# Single-residue changes in a minibinder against a bacteriophage protein

The target is a bacteriophage protein from Alcaligenaceae.

Target sequence: MSNPFRQARREKRRNKPYRPRAVHTPMLVATDLVLRPLEQIIDQLERDGTVTTDAKGYAVFQAGDGQWYPSDEAIEGVIWHFEMFCTRHGRELPLDGLRELHIALHYIKPVMESTVVKLKDAMPVLRRAMAMADPDDQLDLLQQTRIKAEMEARA

Starting binder sequence: SEEIKRAYDEAFREAFEDLRGKLDRLQGEILEYGLGEALREVREKLDAIEEEAKKIVPDTPEGIRAKMALVREARRAVYKLVRELEAAMQ

Modelled complex:
């Protein structure tokens, strides 16, 4: 499986006008697609204290299609997804660790241990929120996040 | 500029303090499980890496990348010791 936010960007650049076909993806699959980049990065930070980087020092992660993608863009997409979820449902979720992580990856700054702790504490809450949400709503949020990523890529 | 350089310098200093703090918190267990020489070697390596990192001015993309590579090297050395401790405790 590939990075859902980056896949939408590639599909848009090739096919215009565009609508994703993934609106019927089961809830568990949608949850995995949104959270996969974050889970891989947390695992690397816990195991190695650092993440995989490209030659320019930017963090990268390997998606299900075997390709490497910018981690900062993926984490930004995860933040957008949960921010839209929070706004739509009038909820608060623990996103501070995600925002700290994004800034560190984007600007090539060290990820502090305190940020990793925040991320680990947040993950069960984020997983539960997605698992308990209405499946059609989660697929729509995933689609809206892909559309936002496509609009940002054109800007 | 000078504000950006100061922000990076602080972040890098904090990264080394974070690593030394981790070693300080684990020192009793590291010594208990017979890893005292490994701890000494890692502390020496951190000192050497930090001295190299201080020579790099983080005001260009190349400088930031080089300094961050040294931080990553320091982190890998510390986390390798942490994994050795975890294995010894099993």
């Amino acid at each position: 499986m590939s990075n859902p936010f980056r896949q939408a960007r590639r599909e848009k650049r090739r096919n215009k006008p565009y609508r994703p076909r993934a609106v019927h993806t089961p809830m568990l699959v949608a949850t995995d697609l949104v959270l996969r980049p974050l889970e891989q990065i947390i695992d690397q930070l816990e195991r190695d204290g650092t993440v995989t980087t490209d030659a320019k020092g930017y963090a990268v992660f390997q998606a299900g299609d075997g390709q490497w993608y910018p981690s900062d863009e993926a984490i930004e997409g995860v933040i957008w997804h949960f921010e839209m979820f929070c706004t739509r449902h009038g909820r608060e979720l623990p996103l501070d660790g995600l925002r700290e992580l994004h800034i560190a990856l984007h600007y090539i700054k060290p990820v502090m241990e305190s940020t990793v702790v925040k991320l680990k504490d947040a993950m069960p809450v984020l997983r539960r929120a997605m698992a308990m949400a209405d499946p059609d709503d989660q697929l729509d949020l995933l689609q809206q996040t892909r559309i936002k990523a496509e609009m940002e890529a054109r800007a | 500029s000078e504000e950006i350089k100061r922000a990076y310098d602080e972040a890098f200093r904090e990264a080394f303090e974070d690593l030394r703090g981790k070693l300080d918190r684990l020192q009793g267990e590291i010594l208990e499980y017979g890893l005292g020489e490994a701890l000494r070697e890692v502390r020496e390596k951190l000192d050497a890496i930090e001295e190299e990192a201080k020579k790099i001015v983080p005001d260009t993309p190349e400088g930031i990348r080089a300094k961050m590579a040294l931080v990553r090297e320091a982190r890998r050395a510390v986390y390798k010791l942490v994994r050795e401790l975890e294995a010894a405790m099993q």

All structures and effects on binding described here are computed predictions, not measurements.

## 1. p.Arg25Glu

Binder Arg25, in helix 1, forms a salt bridge with target Glu113. Reversing its charge is predicted to be strongly deleterious. Glu25 finds no steady partner, and the binder shifts, losing contact with target Ile108 and a hydrogen bond to Thr50. Repulsion between the two glutamates is a likely cause. The starting design remains the template for the next round.

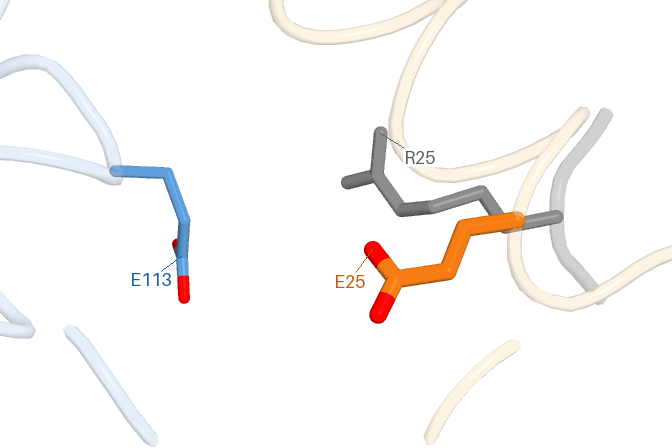
The p.Arg25Glu change near target Glu113, with the old side chain gray, the new one orange and target residues blue. The close-ups each come from a single predicted structure, whose polar contacts are dashed; only those that persist from model to model count as bonds in the text.

## 2. p.Ala7Glu

Binder Ala7, in helix 1, has no steady target contact. With glutamate here, the design ranks higher and becomes the template. The longer, acidic side chain forms a salt bridge with target Lys109, which probably explains the gain.

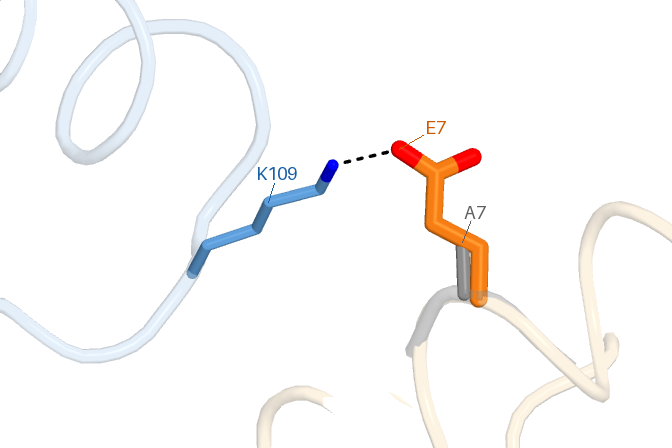
The p.Ala7Glu change beside target Lys109.

## 3. p.Val57Pro

Val57 lies in a binder loop, without lasting target contact. Proline is predicted to be neutral and is not kept. It makes no contact either, although small differences appear elsewhere, including loss of the salt bridge from binder Glu7.

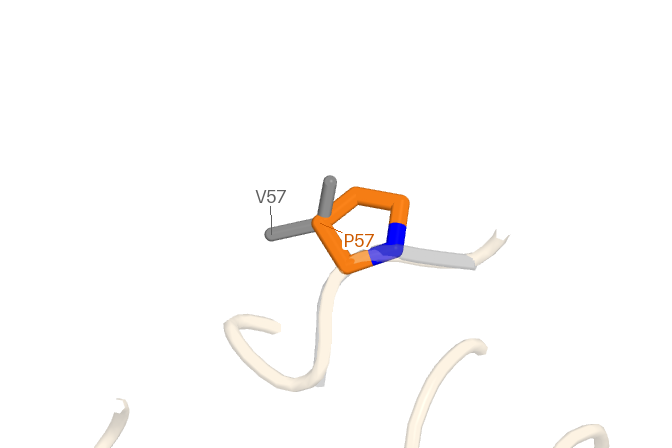
The p.Val57Pro change, with no target residue close enough to draw.

## 4. p.Met89Lys

Binder Met89, at the end of helix 3, does not engage the target. Lysine is predicted to be beneficial and joins Glu7 in the template. It has no steady target partner either, so the contacts do not explain the gain.

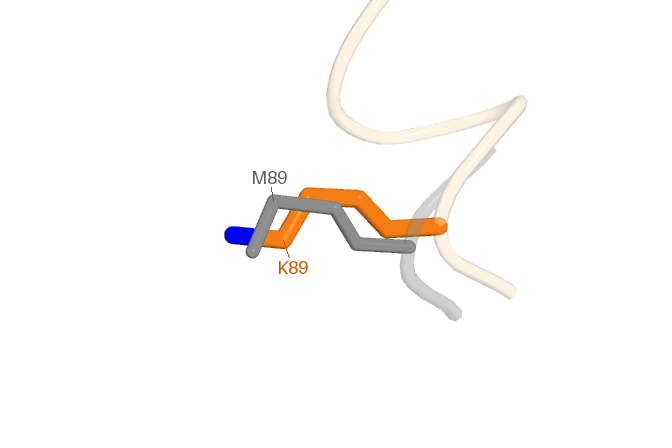
The p.Met89Lys change, with no target residue nearby.

## 5. p.Arg83His

Binder Arg83, in helix 3, hydrogen-bonds to the backbone of target Arg47 and forms a salt bridge with Asp48. The histidine variant ranks about level, and the template stands. His83 rests against target Arg47 and bonds to the backbones of Glu46 and Arg47, perhaps offsetting the lost charge pair.

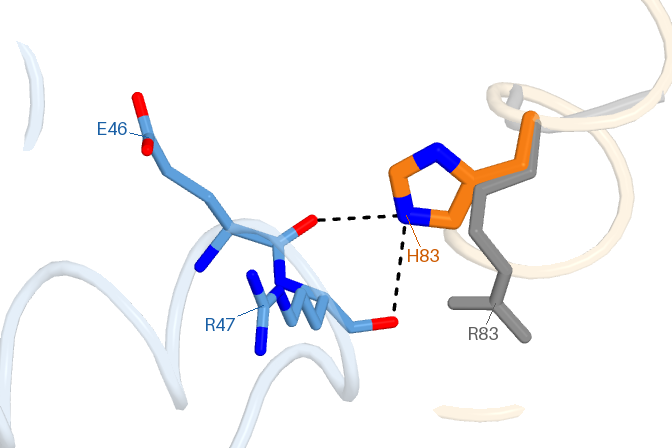
The p.Arg83His change with target Glu46 and Arg47.

## 6. p.Ala11Met

In helix 1, binder Ala11 only grazes target Pro110. Methionine ranks lower and is dropped. It lies against target Lys109, while binder Arg75 loses a salt bridge that it makes with target Glu113 in the template. The extra bulk may disturb the fit along the target loop.

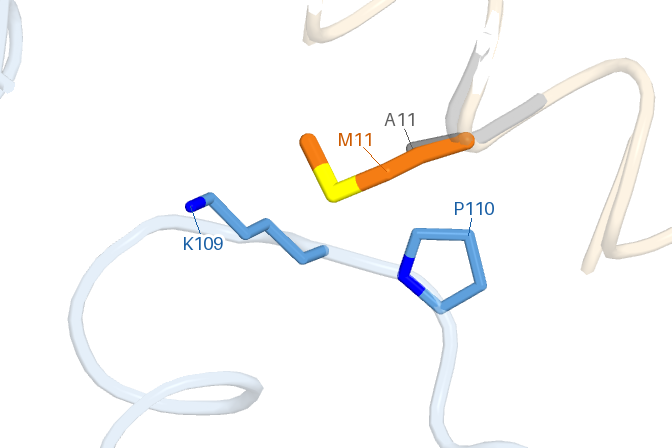
The p.Ala11Met change near target Lys109 and Pro110.

## 7. p.Tyr79Trp

Binder Tyr79, in helix 3, covers target Glu46, Asp48 and Gly49 and hydrogen-bonds to Glu113. The change to tryptophan is predicted to be deleterious, so tyrosine stays. Trp79 bonds to the backbones of target Leu45 and Glu46, but no longer to Glu113, which also loses contact with binder Asp18 and Arg75 while pairing with Arg25. The larger ring may be hard to accommodate without rearranging its neighbors.

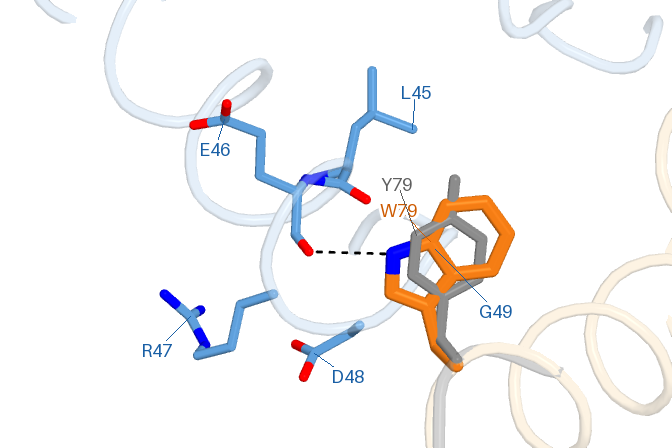
The p.Tyr79Trp change against target Leu45 through Gly49.

## 8. p.Glu14Gln

Binder Glu14, in helix 1, makes marginal contact with target Met112. Removing its charge is predicted to be neutral, leaving the template unchanged. Gln14 settles against that methionine, but binder Asp18 loses its contact there and its hydrogen bond to target Glu113. These effects may cancel.

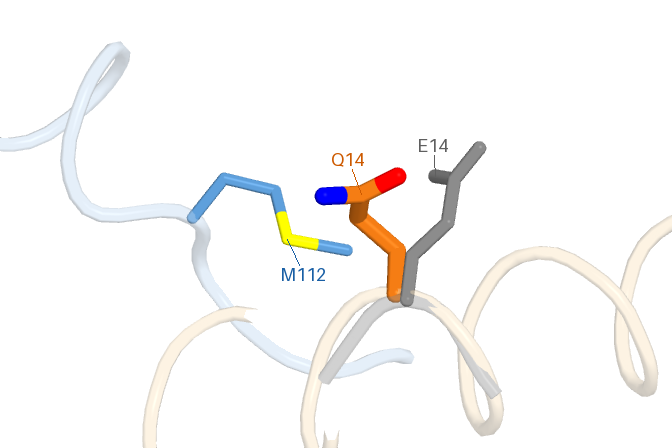
The p.Glu14Gln change beside target Met112.

## 9. p.Asp18Arg

Binder Asp18, in helix 1, touches target Met112 and Glu113 and hydrogen-bonds to the Glu113 backbone, despite their like charges. Arginine ranks far lower and is discarded. No reliable binding pose emerges, so the cause is uncertain. A short side chain that can accept a backbone hydrogen bond may suit this spot better than a long one of complementary charge.

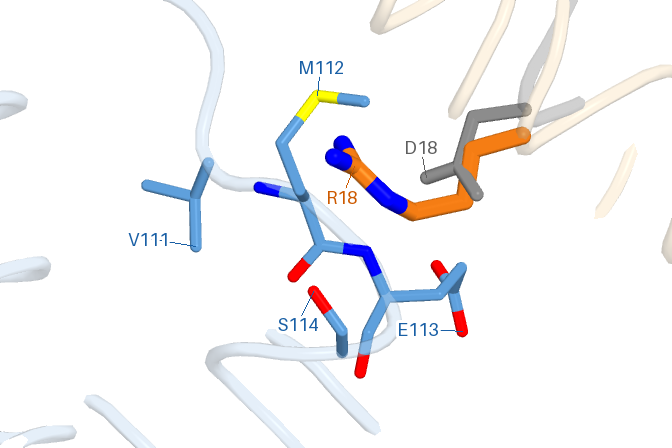
The p.Asp18Arg change laid onto the template's pose, near target Val111 through Ser114.

## 10. p.Tyr8Ile

Binder Tyr8, in helix 1, hydrogen-bonds to the backbone of target Tyr107 and leans on Lys109. The predicted effect of isoleucine is severely deleterious, and the template is retained. The binder can no longer be placed with confidence, plausibly because the shorter, branched side chain offers neither the ring nor its hydroxyl.

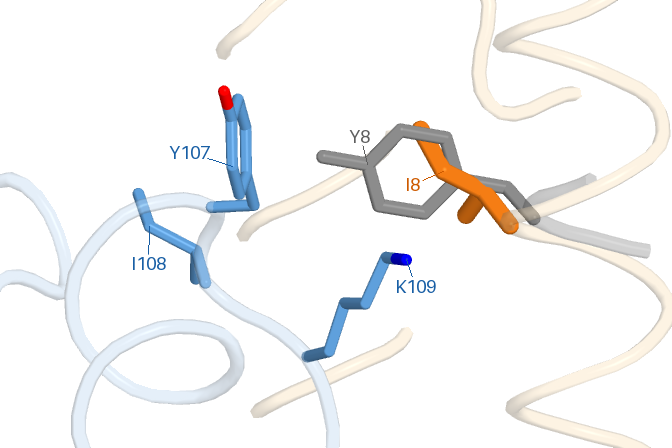
The p.Tyr8Ile change near target Tyr107, Ile108 and Lys109.

## 11. p.Glu7Leu

Binder Glu7 lies against target Lys109 and forms a salt bridge with it. Leucine ranks lower, so glutamate stays. Leu7 makes no steady contact, and the binder's partners for target Glu113 also change. Since glutamate outranks both alanine and leucine, its charge probably matters more than its size.

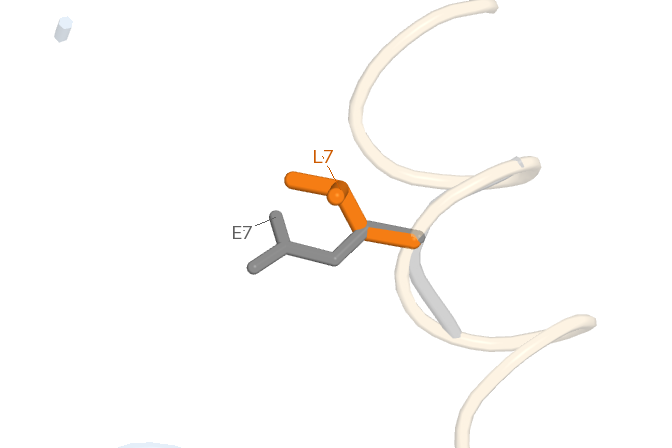
The p.Glu7Leu change, with no target residue in range.

## 12. p.Tyr8Glu

Binder Tyr8 still contacts the target's Tyr107 backbone and Lys109. Glutamate here ranks far below the template and is not adopted. As with isoleucine, the pose is unresolved. A possible charge pair with target Lys109 seems no substitute for the tyrosine's reach, flat surface and hydrogen bond.

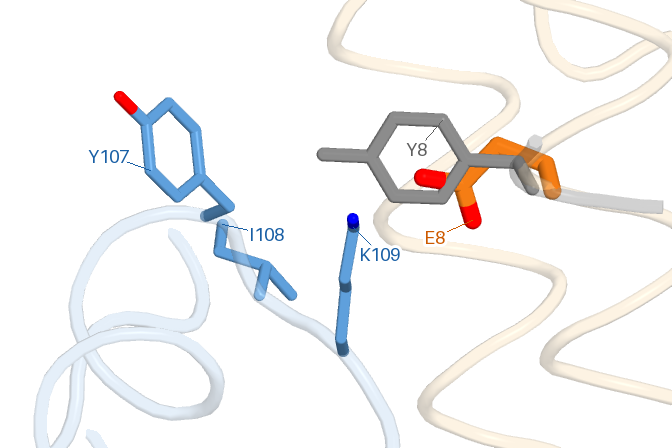
The p.Tyr8Glu change laid onto the template's pose, near target Tyr107 through Lys109.

## 13. p.Arg75Gln

Binder Arg75, in helix 3, hydrogen-bonds to the backbones of target Gly49 and Val111 and forms a salt bridge with Glu113. Glutamine is predicted to be beneficial and enters the template. Gln75 keeps the bond to target Gly49 and adds packing and a hydrogen bond with Thr50. Binder Arg76 now bonds to the target's Val51 backbone, and binder Arg25 pairs with target Glu113. The shorter amide probably fits this loop better, outweighing the contacts given up.

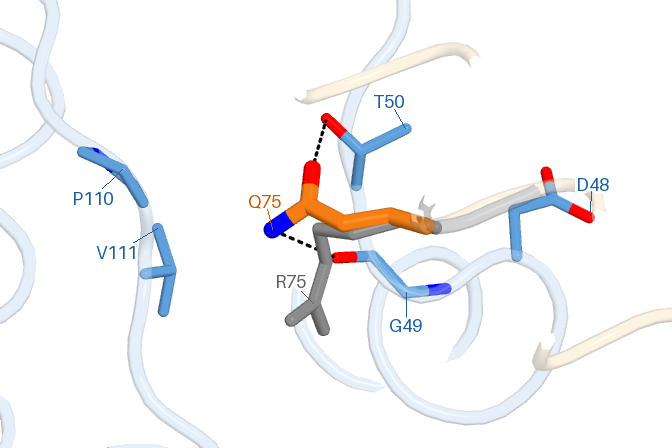
The p.Arg75Gln change among target Asp48, Gly49, Thr50, Pro110 and Val111.

## 14. p.Arg65Gln

Binder Arg65, in helix 3, rests on target Lys56 and Gly57. Glutamine makes no appreciable difference to the ranking and is not carried forward. It hydrogen-bonds to the backbones of target Ala55 and Lys56, suggesting that either polar side chain can serve here.

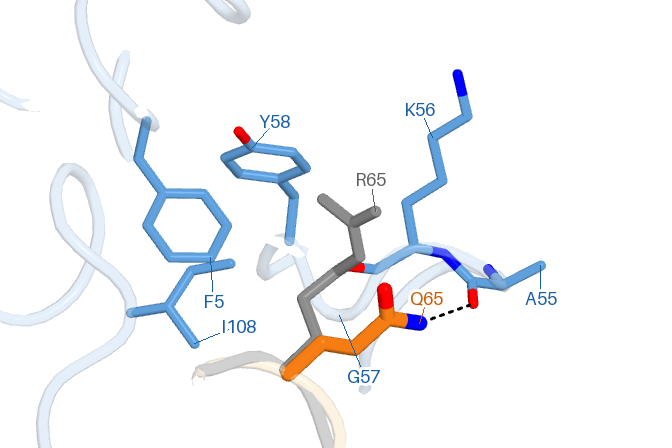
The p.Arg65Gln change near target Ala55, Lys56 and Gly57.

## 15. p.Tyr79Ala

Binder Tyr79 now spans target Glu46 through Gly49. Truncation to alanine is predicted to be neutral, and the template holds. Ala79 touches only target Asp48, and binder Gln75 and Arg76 lose their bonds to the target backbone, while Glu7 and Lys22 gain packing. The ring appears dispensable, and this position seems to tolerate less bulk better than more.

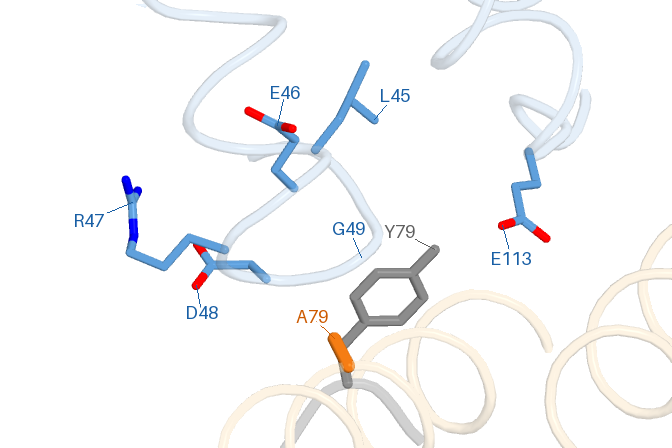
The p.Tyr79Ala change near target Leu45 through Gly49 and Glu113.

## 16. p.Glu14Asp

Binder Glu14 again just brushes target Met112. The aspartate variant ranks alongside the template and is set aside. Its contact is equally faint, which, together with the glutamine result, suggests that this position contributes little.

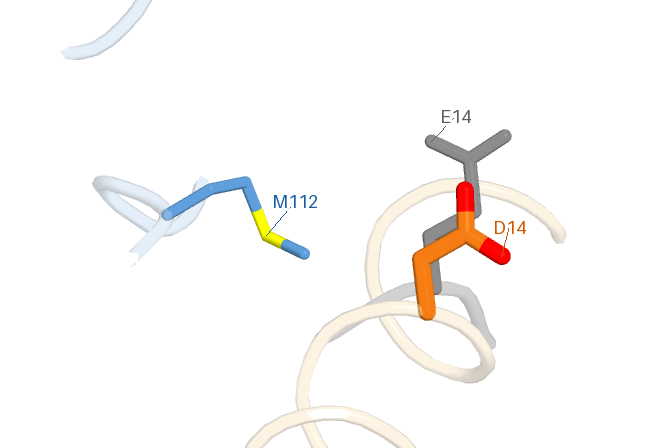
The p.Glu14Asp change beside target Met112.

## Final design and what the target favors

The best design carries p.Ala7Glu, p.Met89Lys and p.Arg75Gln. It ranks far higher than the starting design, and its interface is predicted with confidence.

Final binder sequence: SEEIKREYDEAFREAFEDLRGKLDRLQGEILEYGLGEALREVREKLDAIEEEAKKIVPDTPEGIRAKMALVREAQRAVYKLVRELEAAKQ

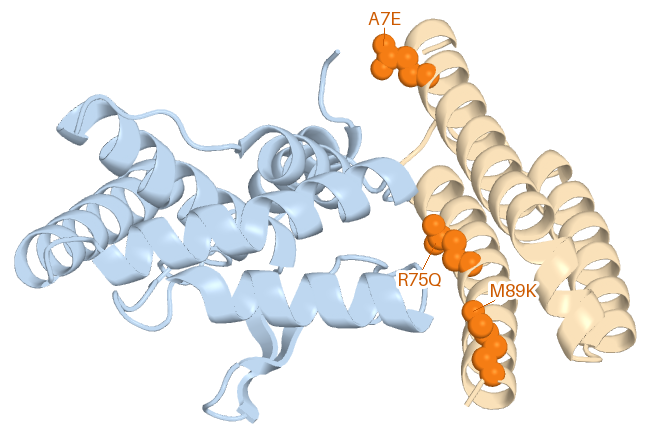
The final complex, with the target pale blue, the binder pale orange and the changed side chains as orange spheres.

The predictions favor a binder whose helices 1 and 3 hold the target segment from Tyr107 to Glu113. Binder Phe12, Ala15, Ile64, Met68 and Val71 provide nonpolar packing around target Ile108 and Pro110, although none was varied. On helix 1, the preferred residues are tyrosine at 8 for the target's Tyr107 backbone, an acid at 7 for Lys109, aspartate at 18 for the Glu113 backbone, and basic residues at 22 (not varied) and 25 for the Glu113 carboxylate.

Along the target's Arg47 to Val51 stretch, the modelled interface relies on polar side chains at binder positions 72, 75, 76 and 83, with glutamine preferred over arginine at 75. Binder positions 14, 57, 65 and 83 tolerate the alternatives tried, and Lys89 is favored for reasons that remain unclear.

The predictions argue most strongly against replacing binder Tyr8, placing arginine at 18 or putting an acid at 25. Leucine at 7 and added bulk at 11 or 79 carry smaller predicted costs.